The starting design is an antibody Fv set against the helices and connecting loops of a helix-turn-helix transcriptional regulator from Enterococcus cecorum. All structures and effects on binding described here are computed, not measured.

Target: MNGYQKLKELRESKGLSIEEMAKLLGRTPKTYKRIEDGITLITGYNFLKRIKENFPDFDMNELYKS

Starting design: VH: QVQLKESGPGILQPSQTLSLTCSFSGFSLSYGFGGVSWIRQPSGKGLEWLAHIEFDDEKSYNPSLKSRLKISKDTSNNQVFLKITSVDTADTATYYCVQGFGKYWGQGTSVTVSS VL: DIVLTQSPGSLAVSLGQRATISCRASESLLKFDLLFLHWYQQKPGQPPKLLIYRGSIRASGIPDRFSGSGSRTDFTLTINPVEADDVATYYCQQDLGNTRTFGAGTKLEIK

Binder residues are labelled VH or VL and numbered sequentially along each chain; unlabelled residues belong to the target.

In CDR-L1, VL F32, VL L34 and VL F36 cover a largely hydrophobic surface formed by Y45, L48, M60 and Y64, while VL D33 makes a salt bridge with K52. VH F101 in CDR-H3 rests on L41, T43 and Y64, and CDR-H2 reaches R27, T31 and N46. Each trial is compared with the best design so far, called the template.

Trial 1, VL I57→F + VL G97→E, ranks better. In CDR-L2, isoleucine only grazes Y64, whereas phenylalanine lies against Y64 and K65. In CDR-L3, glutamate gives Y45 a side chain to rest on, and framework residue VL Y53 gains a hydrogen bond to the Y64 backbone. Fuller packing around the two tyrosines may explain the gain. Both swaps enter the template.

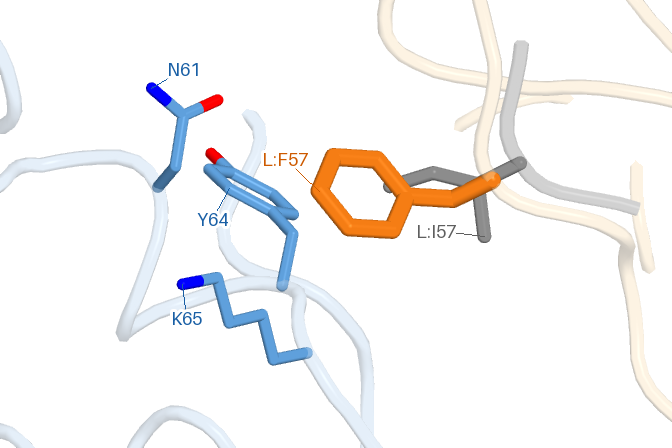
VL I57→F beside N61, Y64 and K65, with the old side chain gray, the new one orange and target residues blue. These views use one predicted model apiece and draw its polar contacts as dashes; the text goes by what most predictions agree on, which may be fewer bonds.

Trial 2, VH F55→Y, is expected to reduce affinity. This CDR-H2 ring still touches R27 and T31, and its new hydroxyl allows a hydrogen bond to R27. The contacts do not explain the decline, and the template keeps phenylalanine.

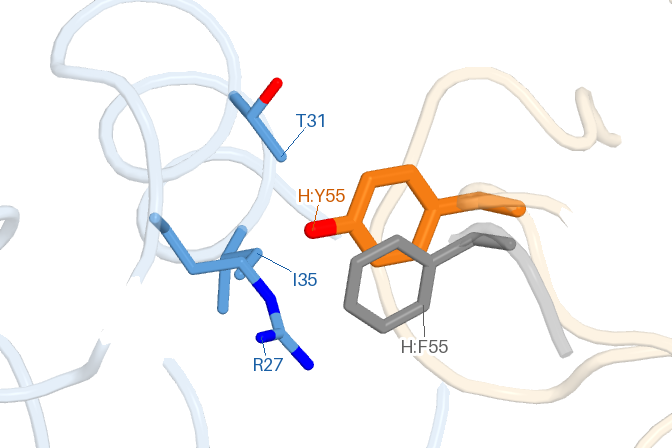
VH F55→Y near R27, T31 and I35.

Trial 3 combines VH F33→L + VL L34→F and ranks far worse. The CDR-H1 leucine trades contact with G38 for I35, L41 and a backbone hydrogen bond to T43. VL F34 keeps the leucine's partners, L48, M60, N61 and Y64, but VL F36 loses L48. The larger ring may crowd its neighbour, though either swap could be responsible. Neither is kept.

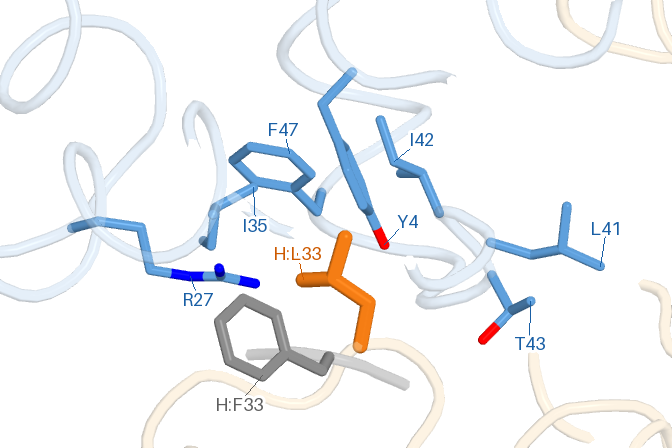
VH F33→L among I35, L41, I42 and T43.

In trial 4, VL N98→T ranks worse. The CDR-L3 asparagine rests against Y45, while threonine makes no lasting contact. The shorter, branched side chain probably cannot reach, so asparagine stays.

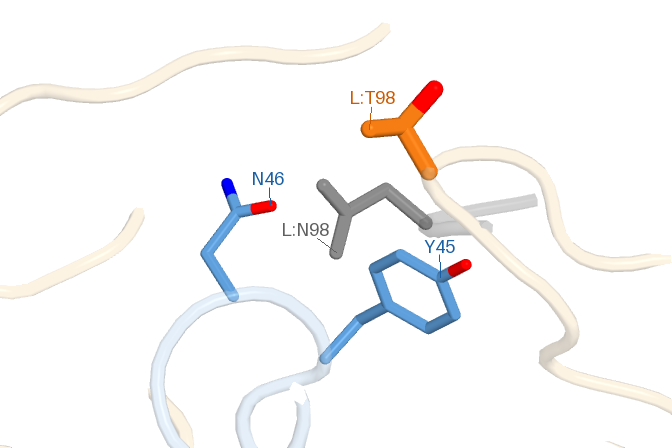
VL N98→T near Y45 and N46.

Trial 5, VH K103→E, is expected to enhance affinity. Lysine at this CDR-H3 position has no stable partner. Glutamate lies against L41 and hydrogen-bonds to its backbone, which suits a carboxylate, a good acceptor for an exposed amide NH. This plausibly outweighs the loss of contact between VL F32 and M60. The swap joins the template.

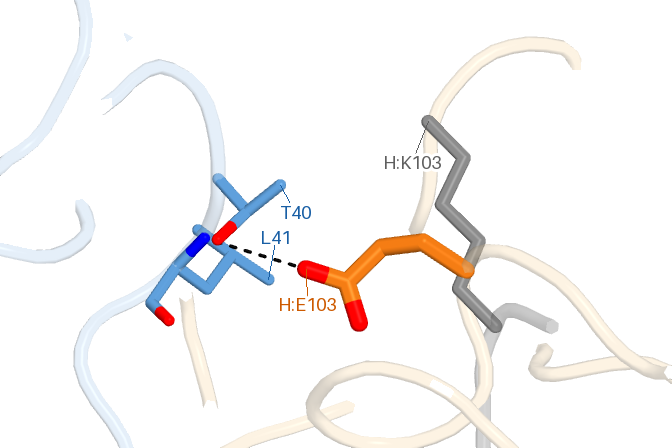
VH K103→E beside T40 and L41.

Trial 6, VH E103→Y + VL K31→T + VL L34→Y + VL Y53→M, ranks far worse and is discarded. The swaps replace the glutamate bonded to L41, a lysine skimming Y45, the leucine between L48 and Y64, and the tyrosine on L41 and Y64. The complex cannot be modelled reliably, so the new contacts are unknown and no single swap can be blamed.

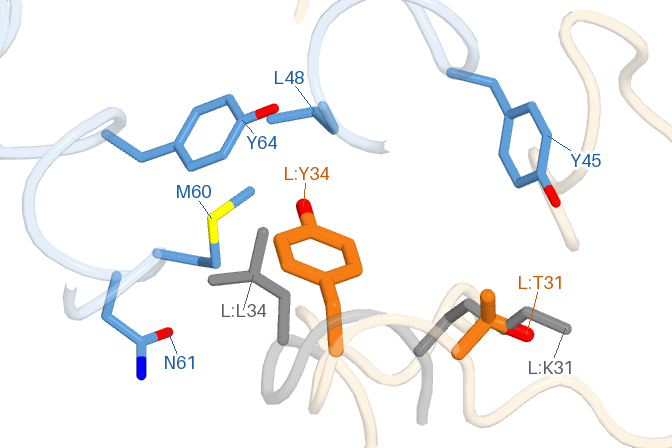
VL L34→Y and VL K31→T, with Y45, L48, M60, N61 and Y64.

For trial 7, VH Y31→E + VH G34→S + VH F101→W + VH E103→L, the prediction is reduced affinity. In CDR-H1, VH E31 gains contact with R34, but VH S34 lacks the glycine's backbone hydrogen bond to T40. Tryptophan keeps L41 and Y64 while losing T43, and leucine gives up the glutamate's hold on L41. A looser grip on this target loop is a likely cause, and the template stands.

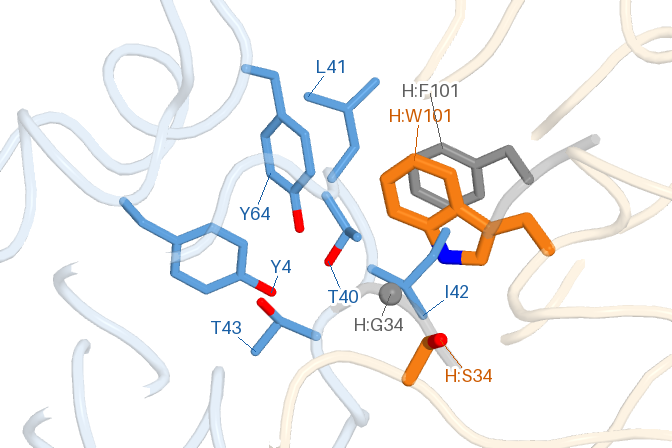
VH F101→W and VH G34→S, with T40, L41, T43 and Y64.

Trial 8, VH D56→E, leaves the ranking about the same. The CDR-H2 salt bridge with R27 gives way to simple packing, and VH F55 picks up T31. The bridge may be worth little, as is common near solvent, or the new packing may offset its loss. Aspartate is retained.

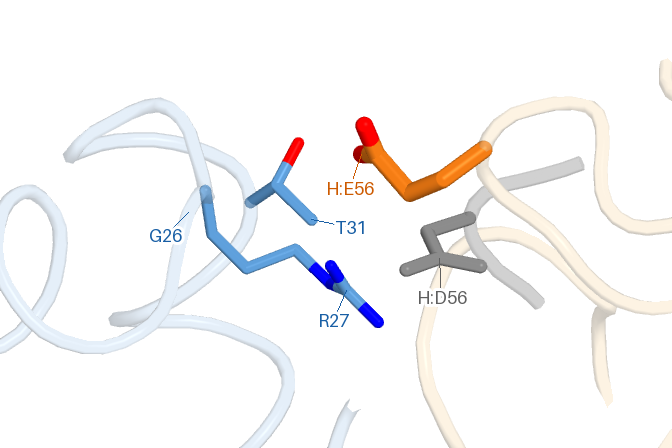
VH D56→E near G26, R27 and T31.

With VH E54→Y + VH F101→T, trial 9 ranks far worse. The CDR-H2 tyrosine still touches G44 but lacks the glutamate's hydrogen bonds to T43 and the G44 backbone. Threonine keeps L41 and T43 but falls short of Y64. Lost polar bonds and lost aromatic packing could both contribute, and both swaps are dropped.

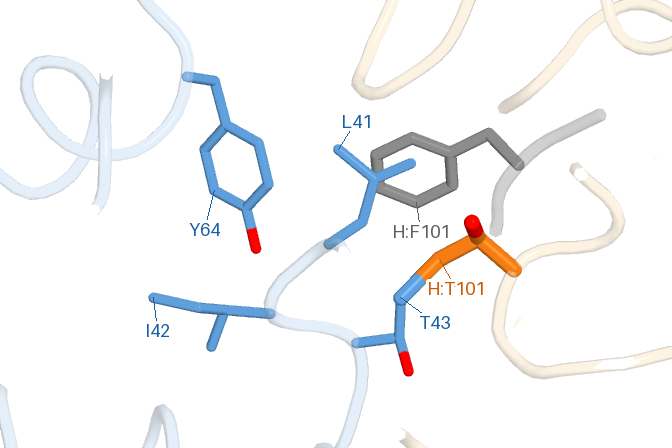
VH F101→T beside L41, T43 and Y64.

Trial 10, VL K31→A + VL F57→I, is expected to leave affinity about unchanged. Alanine gives up a marginal contact with Y45. Isoleucine holds Y64 but not K65, and VL Y53 loses its hydrogen bond. VL D33 gains one to the M60 backbone while nearing the like-charged D59, and VH F33 bonds to T40 through its backbone. The ring at VL 57 thus seems dispensable here, although the template keeps it.

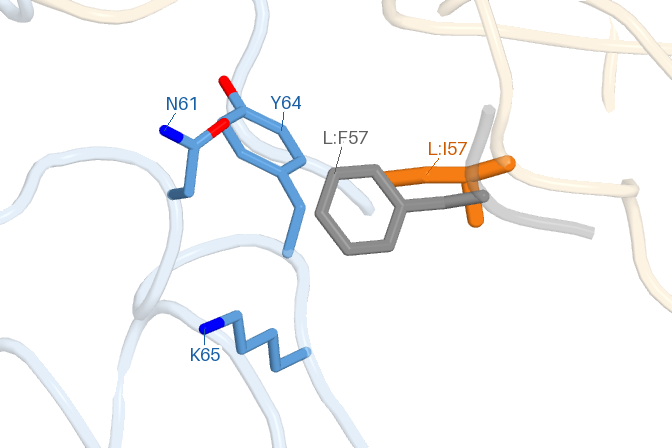
VL F57→I near N61, Y64 and K65.

Trial 11, VL L34→I + VL Y53→W, ranks worse. Isoleucine, branched nearer the backbone than leucine, no longer reaches L48. Tryptophan keeps L41 but loses both packing and hydrogen bonding with Y64. Gains elsewhere, at T31, T43 and M60, apparently fail to compensate, so the template is unchanged.

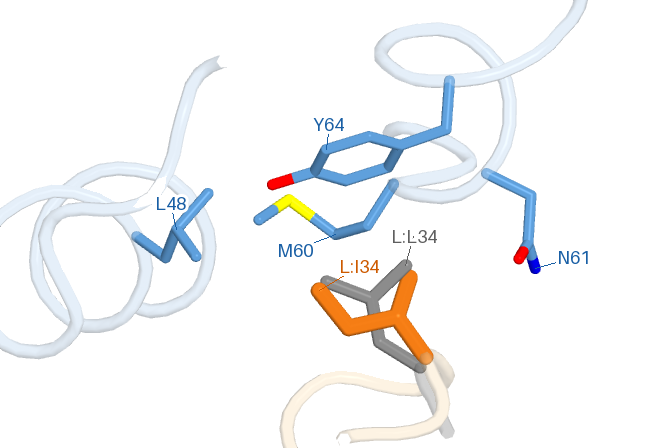
VL L34→I among L48, M60, N61 and Y64.

Trial 12, VH F101→P + VL F32→I + VL L34→Q + VL F36→L, is expected to reduce affinity sharply. It removes aromatic rings from L41, Y45 and L48 and puts a polar amide in place of the leucine beside M60. No dependable binding geometry emerges, perhaps because so much hydrophobic packing goes at once. Nothing is carried forward.

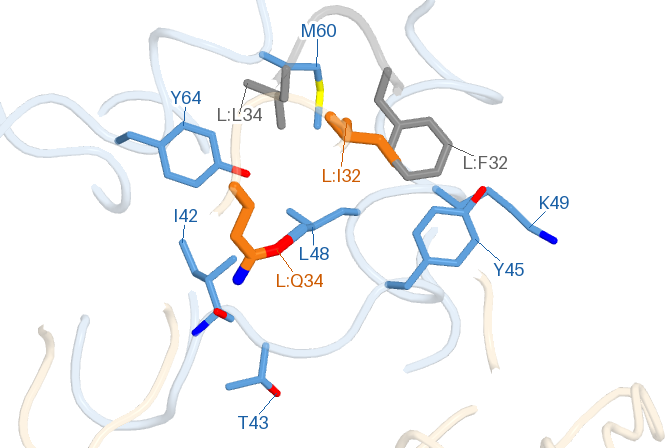
VL F32→I and VL L34→Q, with Y45, L48, K49, M60 and Y64.

Trial 13, VH F55→Y + VH D56→E + VL L96→V + VL R100→Y, ranks better. CDR-H2 loosens, giving up I35 and the R27 salt bridge and only brushing T31 and G26. In CDR-L3, valine sits more firmly on Y45 than leucine does, while tyrosine loses the arginine's faint contact with T43. VH E103 now also touches T40. Since the VH swaps bring no gain singly, the benefit may come from CDR-L3 or from the combination settling differently. All four enter the template.

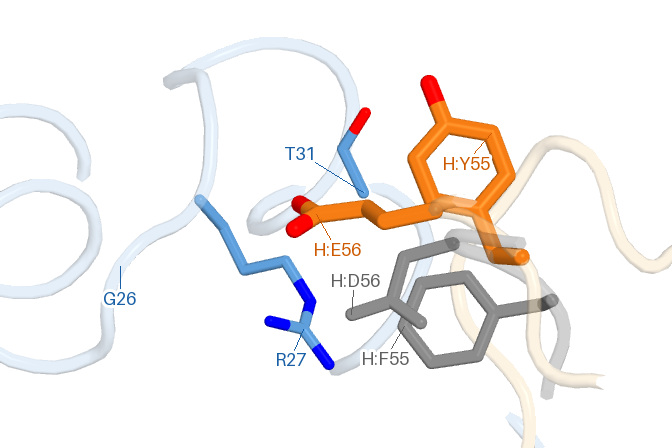
VH F55→Y and VH D56→E near G26, R27 and T31, with the old binder laid onto the new pose.

Trial 14, VH F33→I, ranks about level with the template. Isoleucine keeps Y4 and I35 and exchanges R34 and G38 for F47, while VH Y31 gains T31. This site appears to accept a branched hydrophobic side chain as well as a ring. Phenylalanine remains.

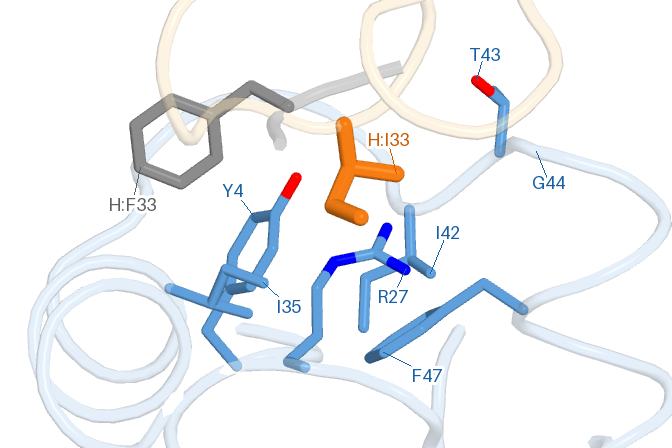
VH F33→I among Y4, I35 and F47.

Trial 15, VH Y31→D + VH E103→I, is expected to reduce affinity. Aspartate replaces the tyrosine's packing and hydrogen bond at R34 with a salt bridge. Isoleucine touches L41 and T43, but its side chain cannot bond to the L41 backbone. VH Q99 loses T40, VH F101 loses L41 and VL Y53 loses its hydrogen bond. New contacts from VH S30 and VH F33 seem insufficient to compensate, and neither swap is kept.

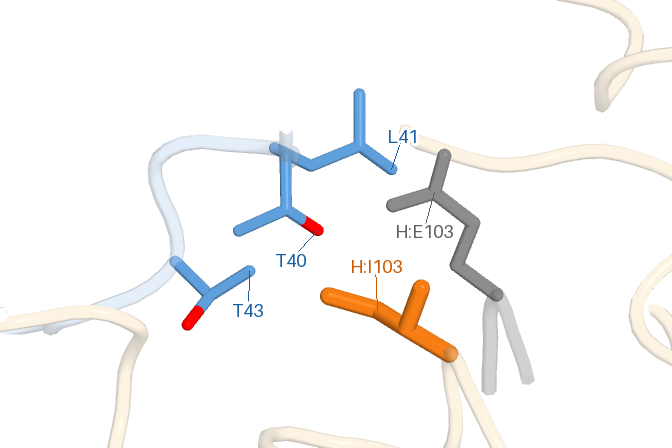
VH E103→I beside T40, L41 and T43.

The best design is the template from trial 13, which ranks far better than the start and has a confidently predicted interface. It carries VH F55→Y + VH D56→E + VH K103→E + VL I57→F + VL L96→V + VL G97→E + VL R100→Y.

Final design: VH: QVQLKESGPGILQPSQTLSLTCSFSGFSLSYGFGGVSWIRQPSGKGLEWLAHIEYEDEKSYNPSLKSRLKISKDTSNNQVFLKITSVDTADTATYYCVQGFGEYWGQGTSVTVSS VL: DIVLTQSPGSLAVSLGQRATISCRASESLLKFDLLFLHWYQQKPGQPPKLLIYRGSFRASGIPDRFSGSGSRTDFTLTINPVEADDVATYYCQQDVENTYTFGAGTKLEIK

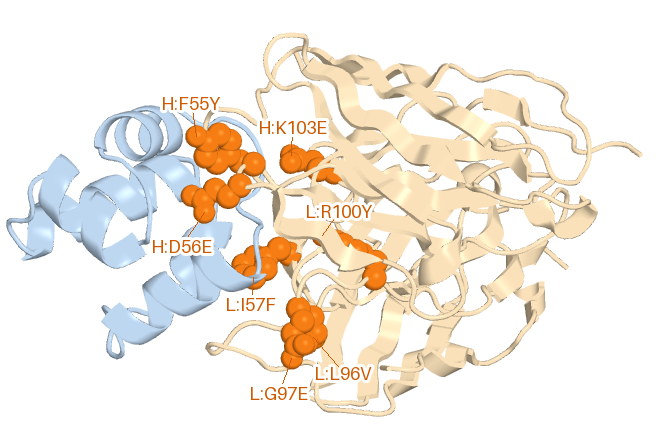
The final complex, with the target pale blue, the binder pale orange and side chains that differ from the start as orange spheres.

The predictions favor a binder that covers the surface from Y45 and L48 to Y64 with closely fitted hydrophobic side chains: phenylalanine at VL 32 and VL 36, leucine at VL 34 and tyrosine at VL 53, with VL D33 pairing with K52 alongside. Around Y45 they favor asparagine over threonine at VL 98, supported by VL V96 and VL E97. The T40–T43 loop is best met by phenylalanine at VH 101 and a hydrogen-bond acceptor, glutamate, at VH 103. VH 33 can be phenylalanine or isoleucine, and the R27 salt bridge appears optional.

The changes to avoid are those that reshape VL L34, replace VL Y53 or VH F101, or remove the glutamate's bond to L41. Every design making one of them ranks worse, though always alongside other swaps, so the individual costs remain uncertain.